# Mutating a minibinder against a DinB family protein

The target, a DinB family protein from an Anaerolineae bacterium: MRIEDIRLMYDYTYWASKLICSTAGNLTNEQFWQPQSVSWGSLGGTLIHTMDSEHMWRILLKDRIIAPRFKADDFADLAALRAFWDQEEIAMRGFIDTLSDADLDGVVRYDTPEGPGERIMWHCLWHIVNHGMQHRSEAAVMLTNFGYSPGGLDVTRFLNLRKSGAI

The starting binder, 88 residues long: SDLDIDRVDLRSPEQSLRFLQAALEEARRRAKRIRDGEELSPEEDAANADFGRYVMSGVDAIEKINPDPEVQALAWRVDVFIRLDLPV

The two are predicted to dock like this:
């Protein structure tokens, strides 16, 4: 696996994340927390879980430490979540910049209360992006039902926008 | 059953530990099916995700209310297991 391919995946995932968060900016805080029939209870819960998963995996891959989970009560509103998520992006990109192609094919070993775990580095980095898209799809449905479509989240839309210089 | 969070007195260390232990045992059982390569139907896959989210909600409620160190340690063990071995 090549590090430049991973950088492209993370350029995409943060573009998509910002598109969702920007669209969510049209909501009231009541709508942001409104109960929904989704995995993490609401739009807010879904986005917090998405950010938390990025954070947890980064610390696990970098430091071999399992971080405590962020919860809905840790964030008052979308602005608070976005501020933290912007810092998470900076940290994730900094971590990715320390990796070689060989590191990507390497095995990450870590301790859990249930015993040792292991995974391939680039599989974990791929999982973060793919998991993010799962929850961004749920978010897009919720936003559309509130009357605010984020538009297309396609990788090819992202690639076209970069090629044209629009992003 | 032991997995009914609405029947748990969250302030009771004994009842909280009973819920958390039952949750961990059931999570281990579900994760083992996946590790053993069992083919799960779409309905069974959805049920695993629903179970994981339900357990995490219970863990959050218990962690918030019950300061007992043994409860906190088991809640952490359940939390980590769900996040790493039975993803939702």
């Amino acid at each position: 696996m090549r590090i430049e391919d991973i950088r492209l995946m993370y350029d995409y995932t943060y573009w998509a994340s910002k598109l969702i968060c920007s669209t969510a900016g049209n909501l009231t805080n009541e709508q942001f927390w409104q109960p929904q029939s989704v995995s993490w209870g609401s739009l807010g819960g879904t986005l917090i879980h998405t950010m938390d998963s990025e954070h947890m995996w980064r610390i696990l891959l970098k430091d071999r430490i399992i971080a405590p989970r962020f919860k809905a009560d840790d964030f008052a509103d979308l602005a608070a979540l976005r501020a933290f998520w912007d810092q998470e992006e900076i940290a994730m990109r900094g971590f990715i910049d320390t990796l070689s192609d060989a590191d990507l094919d390497g095995v990450v070993r870590y301790d859990t209360p249930e015993g040792p775990g292991e995974r391939i580095m680039w599989h974990c980095l791929w999982h973060i992006v793919n998991h993010g898209m799962q929850h961004r799809s749920e978010a897009a449905v919720m936003l559309t039902n509130f009357g605010y479509s984020p538009g297309g989240l396609d990788v090819t839309r992202f690639l076209n926008l970069r090629k044209s210089g629009a992003i | 059953s032991d997995l009914d969070i609405d029947r748990v007195d969250l302030r009771s260390p004994e009842q909280s530990l009973r819920f958390l232990q039952a949750a961990l045992e059931e999570a281990r059982r579900r994760a083992k099916r996946i590790r053993d390569g069992e083919e799960l139907s779409p309905e069974e896959d959805a049920a695993n995700a629903d179970f994981g989210r339900y357990v995490m909600s219970g863990v959050d409620a218990i962690e918030k209310i019950n300061p007992d160190p043994e409860v906190q340690a088991l809640a952490w063990r359940v939390d980590v297991f769900i996040r790493l071995d039975l993803p939702v």

The target site combines nonpolar residues (Trp40, Met56, Ile66, Pro68, Pro113), charged loop residues (Arg69, Lys71, Glu114) and histidines (His49, His131, His135). All structures and binding outcomes here are computed, not measured.

Each mutant is built on and compared with the template, the best design so far.

## p.Leu84Trp

Binder Leu84, in helix 3, nestles against target Met56, Trp57 and Ile66. Is p.Leu84Trp worth pursuing for binding?

Result: No, predicted binding is far worse. No reliable pose emerges; the indole ring may be too bulky.

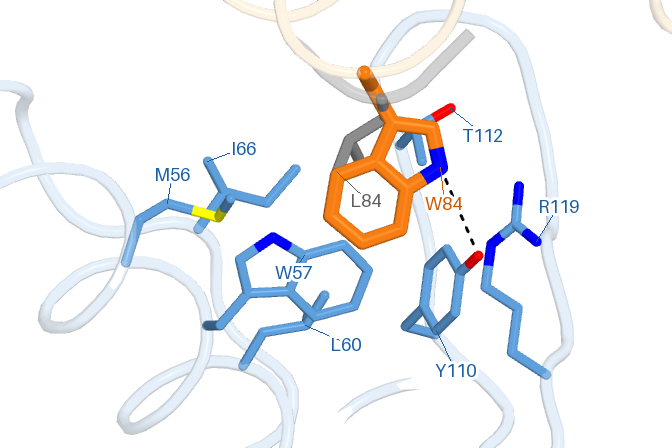
The p.Leu84Trp site, old side chain gray and new orange, with target residues including Met56, Trp57 and Ile66 in blue. The close-ups each come from a single predicted structure, whose polar contacts are dashed; the text follows the consensus of the predictions, so the two can differ.

## p.Asp79Gly + p.Arg83Leu

In binder helix 3, Asp79 forms a salt bridge with target Arg69. Binder Arg83 touches that arginine and hydrogen-bonds to target Ala67's backbone. Is this mutant stronger, weaker or unchanged?

Result: Far weaker by prediction, with no dependable pose. Lost polar contacts or a helix destabilized by glycine could be responsible.

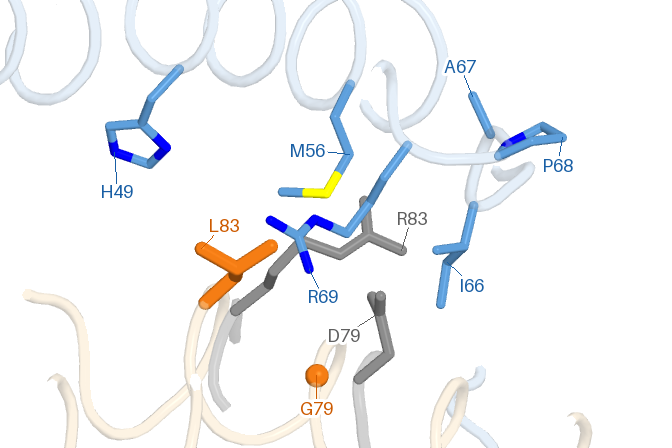
Mutations p.Asp79Gly + p.Arg83Leu near target Ala67, Pro68 and Arg69.

## p.Arg77Leu

Binder Arg77, in helix 3, rests on target Pro113 and pairs with Glu114. Would you expect leucine to loosen the hold?

Result: Yes, the modelled hold loosens greatly. Leucine still touches Pro113 but cannot form the salt bridge, suggesting that this charge pair matters.

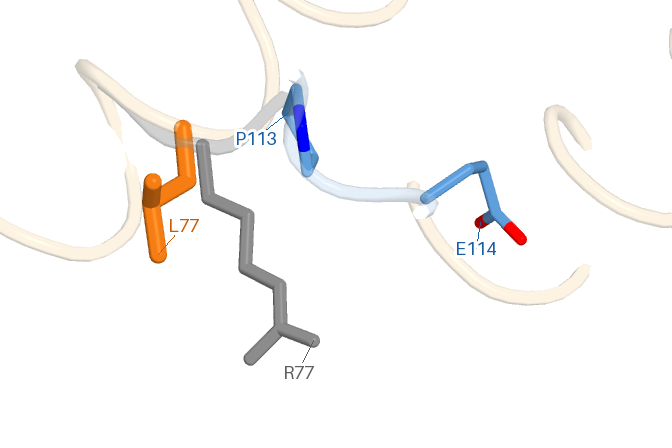
Mutation p.Arg77Leu beside target Pro113 and Glu114.

## p.Arg28His + p.Phe81Asn

Target Glu114 forms a salt bridge with binder Arg28 (helix 1) and touches binder Phe81 (helix 3). Should these mutations leave binding intact or change it?

Result: Predicted binding changes for the worse. His28 hydrogen-bonds to Glu114, while Asn81 scarcely reaches it. Lost charge or lost packing could explain the decline.

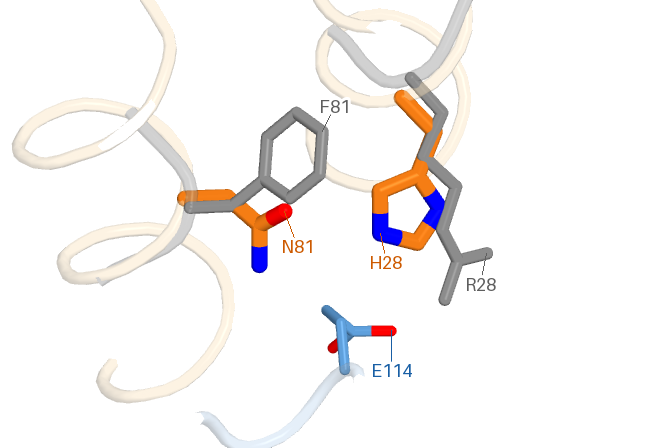
Mutations p.Arg28His + p.Phe81Asn around target Glu114.

## p.Met56Asp

The binder's own Met56, in helix 2, lies against target Trp40 and Arg69. What happens with aspartate here?

Result: Predicted binding weakens. Asp56 gains a salt bridge with Arg69 and still touches Trp40, but stripping water from a carboxylate may cost more than the pairing returns.

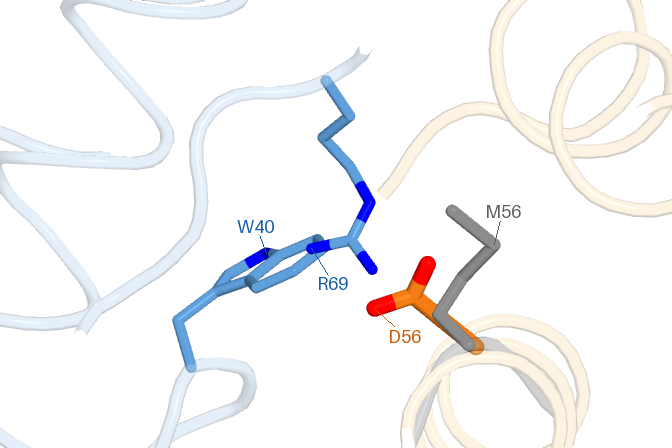
Mutation p.Met56Asp beside target Trp40 and Arg69.

## p.Trp76Lys + p.Leu84Trp

Binder Trp76, in helix 3, covers target Ile66, Ala67 and Pro68; binder Leu84 meets target Met56, Trp57 and Ile66. Is this mutant predicted to bind more strongly?

Result: No, it is predicted to bind far more weakly, without a trustworthy pose. Judging by its effect alone, p.Leu84Trp could suffice, leaving lysine's effect unknown.

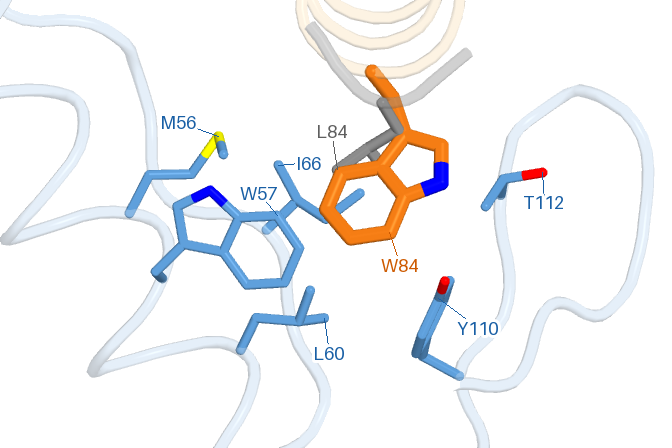
Mutation p.Leu84Trp among target Met56, Trp57 and Ile66.

## p.Trp76Tyr + p.Val80Ala

Binder Trp76 spans target Ile66 to Pro68, and binder Val80, one turn along, touches target Ile66 and Pro113. Is shrinking both worthwhile?

Result: No, computed binding is worse. Tyr76 touches Pro113 instead, while Ala80 keeps valine's partners. The smaller pair probably covers this nonpolar surface less fully.

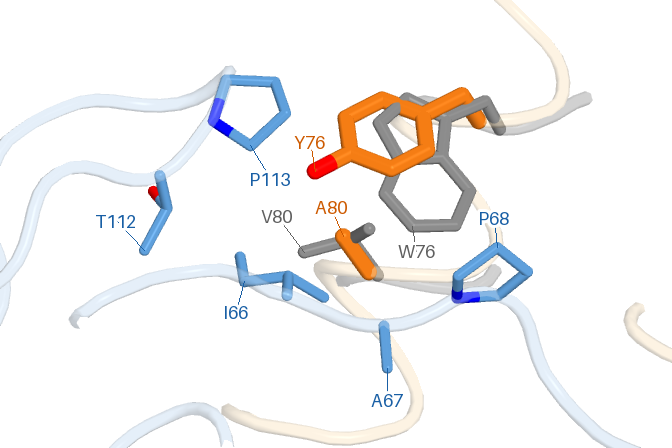
Mutations p.Trp76Tyr + p.Val80Ala near target Ile66, Pro68 and Pro113.

## p.Asp60Arg + p.Phe81His

Binder Asp60, in helix 2, forms salt bridges with target Arg69 and Lys71; binder Phe81 touches target Glu114. Where does this mutant belong: stronger, weaker or unchanged?

Result: Weaker, as modelled. Arg60 contacts target Ser39 and Trp40 instead, while His81 stays against Glu114. The lost salt bridges are a plausible cause, though neither mutation is tested alone.

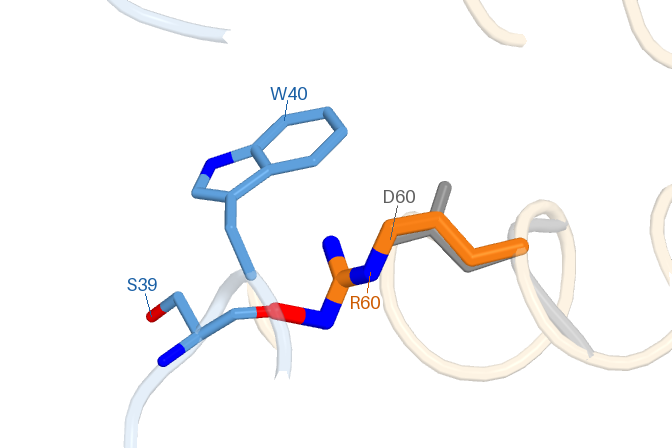
Mutation p.Asp60Arg near target Ser39 and Trp40, with the old binder overlaid on the new pose.

## p.Leu84His

Binder Leu84 sits among nonpolar target Met56, Trp57 and Ile66. Would histidine loosen the grip?

Result: Yes, the predicted grip is much looser, and the pose is uncertain. Histidine is smaller than tryptophan, so ring shape or polarity may matter besides bulk.

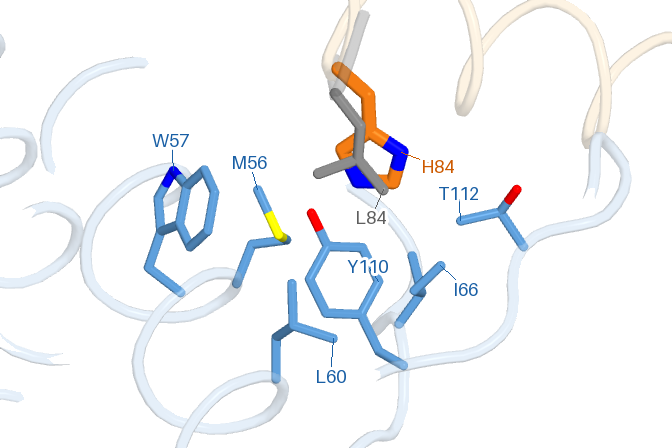
Mutation p.Leu84His overlaid on the template's pose, near target Met56, Trp57 and Ile66.

## p.Arg53His

Binder Arg53, in helix 2, touches and hydrogen-bonds to target Ser39. Should histidine preserve binding or alter it?

Result: Predicted binding stays about the same. His53 keeps the hydrogen bond and also touches target Trp40, so arginine's charge seems dispensable. The template is unchanged.

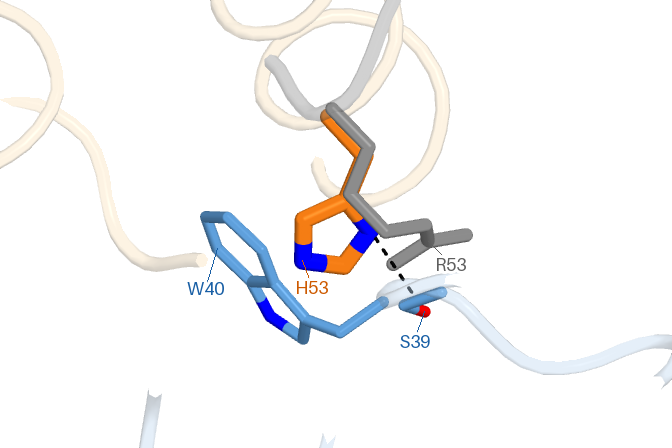
Mutation p.Arg53His beside target Ser39 and Trp40.

## p.Phe81Ile

Binder Phe81 leans on target Glu114. What happens to binding with isoleucine?

Result: Predicted binding improves, and this mutant becomes the template. Ile81 still touches Glu114. Binder Arg77 gains a hydrogen bond to target Pro113's backbone, and binder Val88's backbone gains bonds to target His49 and His131, although some contact with target Ser39 and Ile66 is lost. A smaller nonpolar side chain may let the helix settle better.

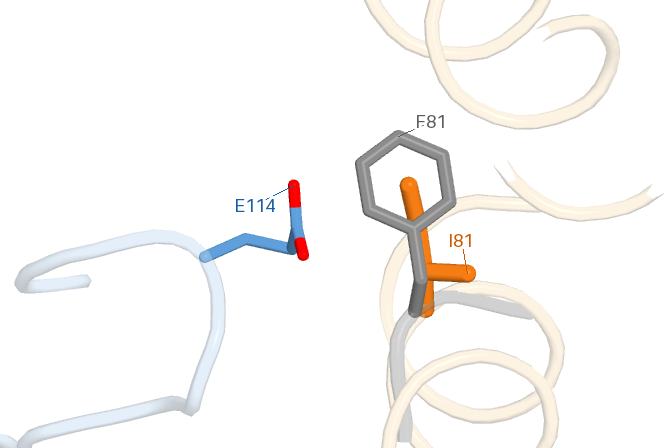
Mutation p.Phe81Ile beside target Glu114.

## p.Leu84Trp on the Ile81 template

Binder Leu84 now contacts target Met56 and Trp57. Is tryptophan predicted to strengthen binding in this setting?

Result: No, modelled binding is far weaker. Trp84 additionally reaches target Leu60 and Tyr110, but the hydrogen bonds to target Pro113 and His49 disappear. The ring may wedge the interface apart.

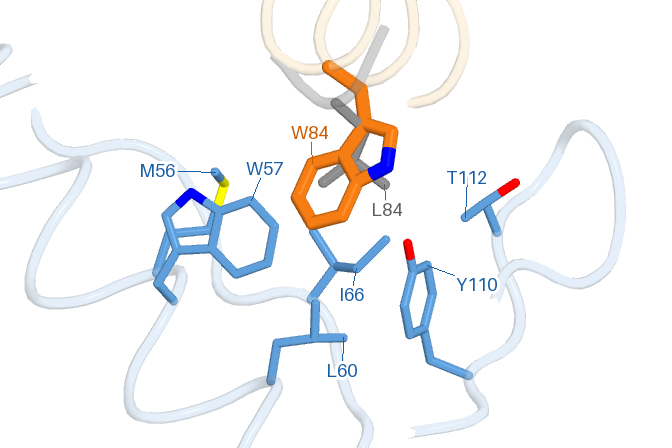
Mutation p.Leu84Trp among target Met56, Trp57, Leu60 and Tyr110.

## p.Glu63Asp

Binder Glu63, in helix 2, pairs with target Lys71. Is the shorter acid worth pursuing?

Result: Not for predicted binding, which is essentially unchanged. Asp63 keeps the salt bridge, suggesting that length is not critical. The template retains Glu63.

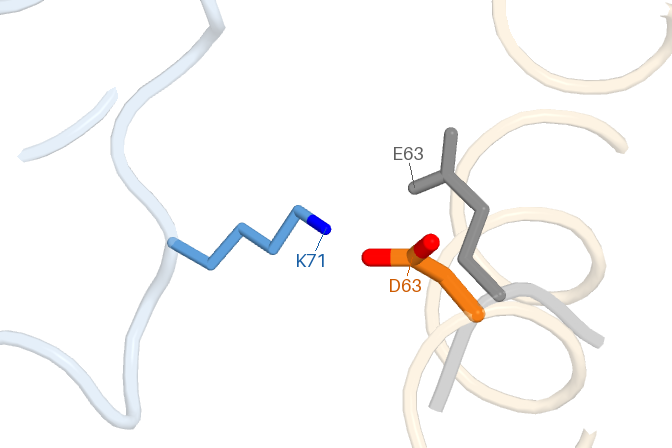
Mutation p.Glu63Asp beside target Lys71.

## p.Arg83Met

Binder Arg83 hydrogen-bonds to target Ala67's backbone and lies against target Arg69, another positive charge. Does methionine give a stronger binder, a weaker one or no change?

Result: A weaker one, by prediction. Met83 contacts target His49, Met56 and Arg69 but loses the hydrogen bond, which apparently outweighs any relief from repulsion.

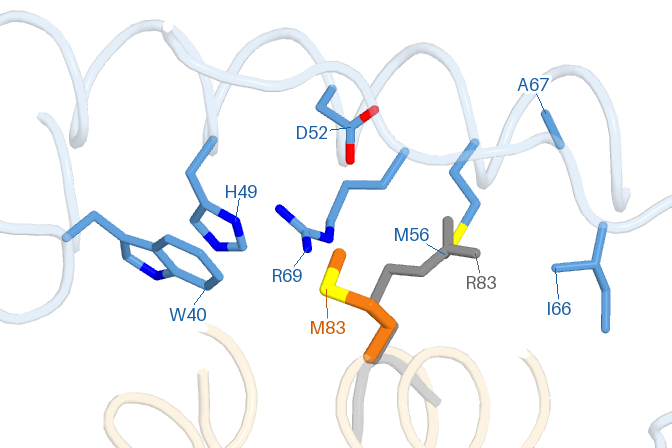
Mutation p.Arg83Met near target His49, Met56, Ala67 and Arg69.

## p.Val88Leu

The binder's terminal Val88 touches target Trp40, and its backbone hydrogen-bonds to target His49, His131 and His135. Would you expect leucine to loosen the hold?

Result: No, the computed hold is about the same, and Val88 stays in the template. Leu88 keeps these partners except His131, perhaps because backbone bonds depend little on the side chain.

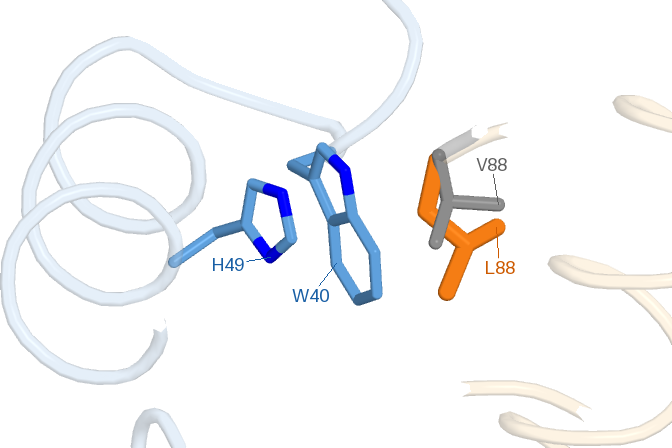
Mutation p.Val88Leu beside target Trp40 and His49.

## p.Arg28Gln + p.Glu70Asp

Binder Arg28 pairs with target Glu114; binder Glu70, in helix 3, has no lasting target contact. Should these mutations leave binding intact?

Result: Yes, predicted binding is roughly intact, and the template stands. Gln28 hydrogen-bonds to Glu114, while Asp70 finds no stable partner. A neutral hydrogen-bond donor may suffice at position 28.

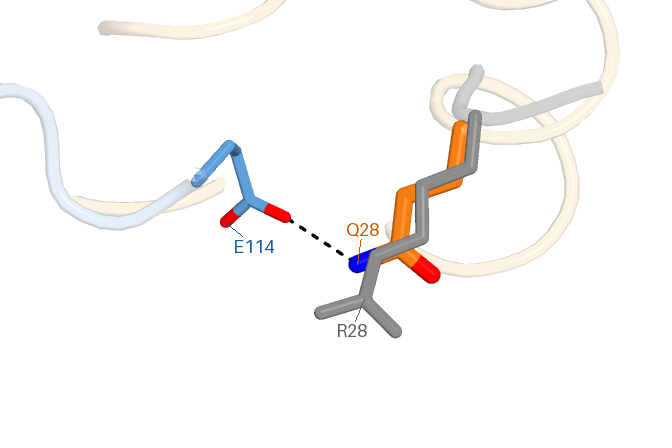
Mutation p.Arg28Gln beside target Glu114.

## p.Met56Leu + p.Val88Leu

Binder Met56 touches target Trp40 and Arg69, while binder Val88 meets Trp40 and the target histidines. What happens if both become leucine?

Result: Predicted binding improves, and both mutations enter the template. Leu56 keeps only Arg69; Leu88 touches Trp40 and trades its backbone bond to target His131 for one to Trp40. Binder Leu84 exchanges target Trp57 for Thr112. Since p.Val88Leu alone changes little, the gain probably comes from Leu56 or the combination.

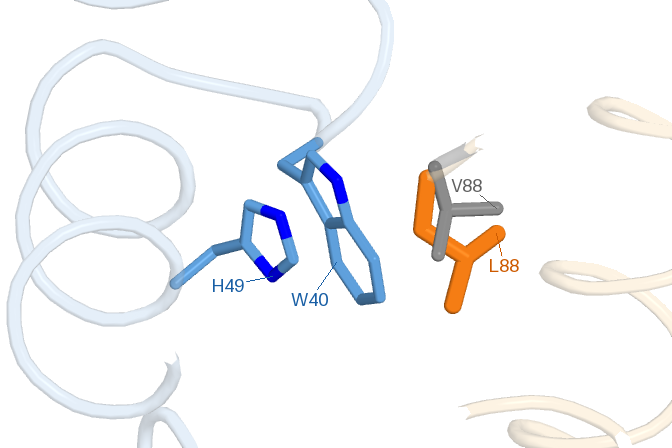
Mutation p.Val88Leu near target Trp40 and His49.

## p.Leu84Trp + p.Pro87Phe

Binder Leu84 now rests on target Met56 and Thr112; Pro87, in the binder's tail, has no persistent target contact. Is this mutant predicted to bind more strongly?

Result: No, predicted binding is far weaker. Trp84 contacts target Met56, Leu60, Ile66 and Tyr110, Phe87 finds no lasting partner, and binder Arg53 loses its hydrogen bond to target Ser39. Tryptophan is again the likely cause.

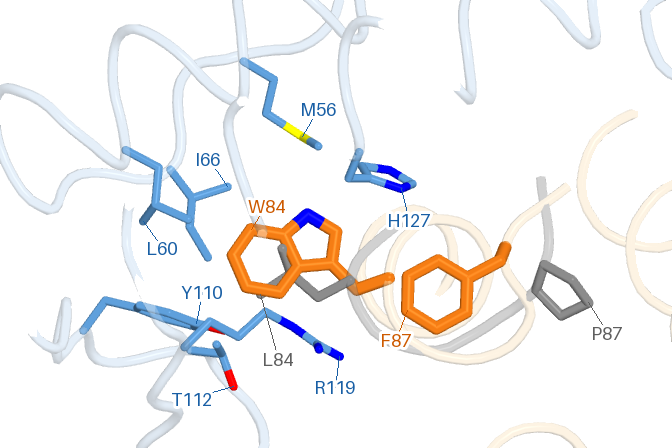
Mutations p.Leu84Trp + p.Pro87Phe with target Met56, Leu60, Ile66 and Tyr110.

## What this target wants

The best design carries p.Met56Leu + p.Phe81Ile + p.Val88Leu and is predicted to bind far better than the start.

Its sequence: SDLDIDRVDLRSPEQSLRFLQAALEEARRRAKRIRDGEELSPEEDAANADFGRYVLSGVDAIEKINPDPEVQALAWRVDVIIRLDLPL

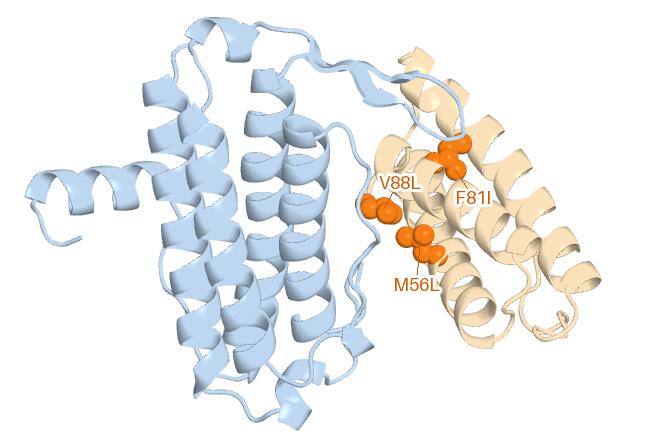
The final complex, target pale blue and binder pale orange, with changed side chains as orange spheres.

The predictions favor a nonpolar face on binder helix 3: Trp76 and Val80 over target Ile66 and the nearby prolines, isoleucine at 81, and leucine at 84 against target Met56. Leucines at binder positions 56 and 88 are favored together, with the terminal backbone bonding to target Trp40, His49 and His135.

Around this face, they favor complementary polar groups: binder Arg77 for target Glu114, binder Arg83 for target Ala67's backbone, and acids at binder positions 60, 63 and 79 for target Arg69 and Lys71. Binder positions 28 and 53 appear more tolerant, accepting glutamine and histidine respectively.

The predictions disfavor tryptophan or histidine at binder position 84, aspartate at 56, and nonpolar replacements for Arg77 or Arg83. Extra contacts at one position do not ensure better predicted binding.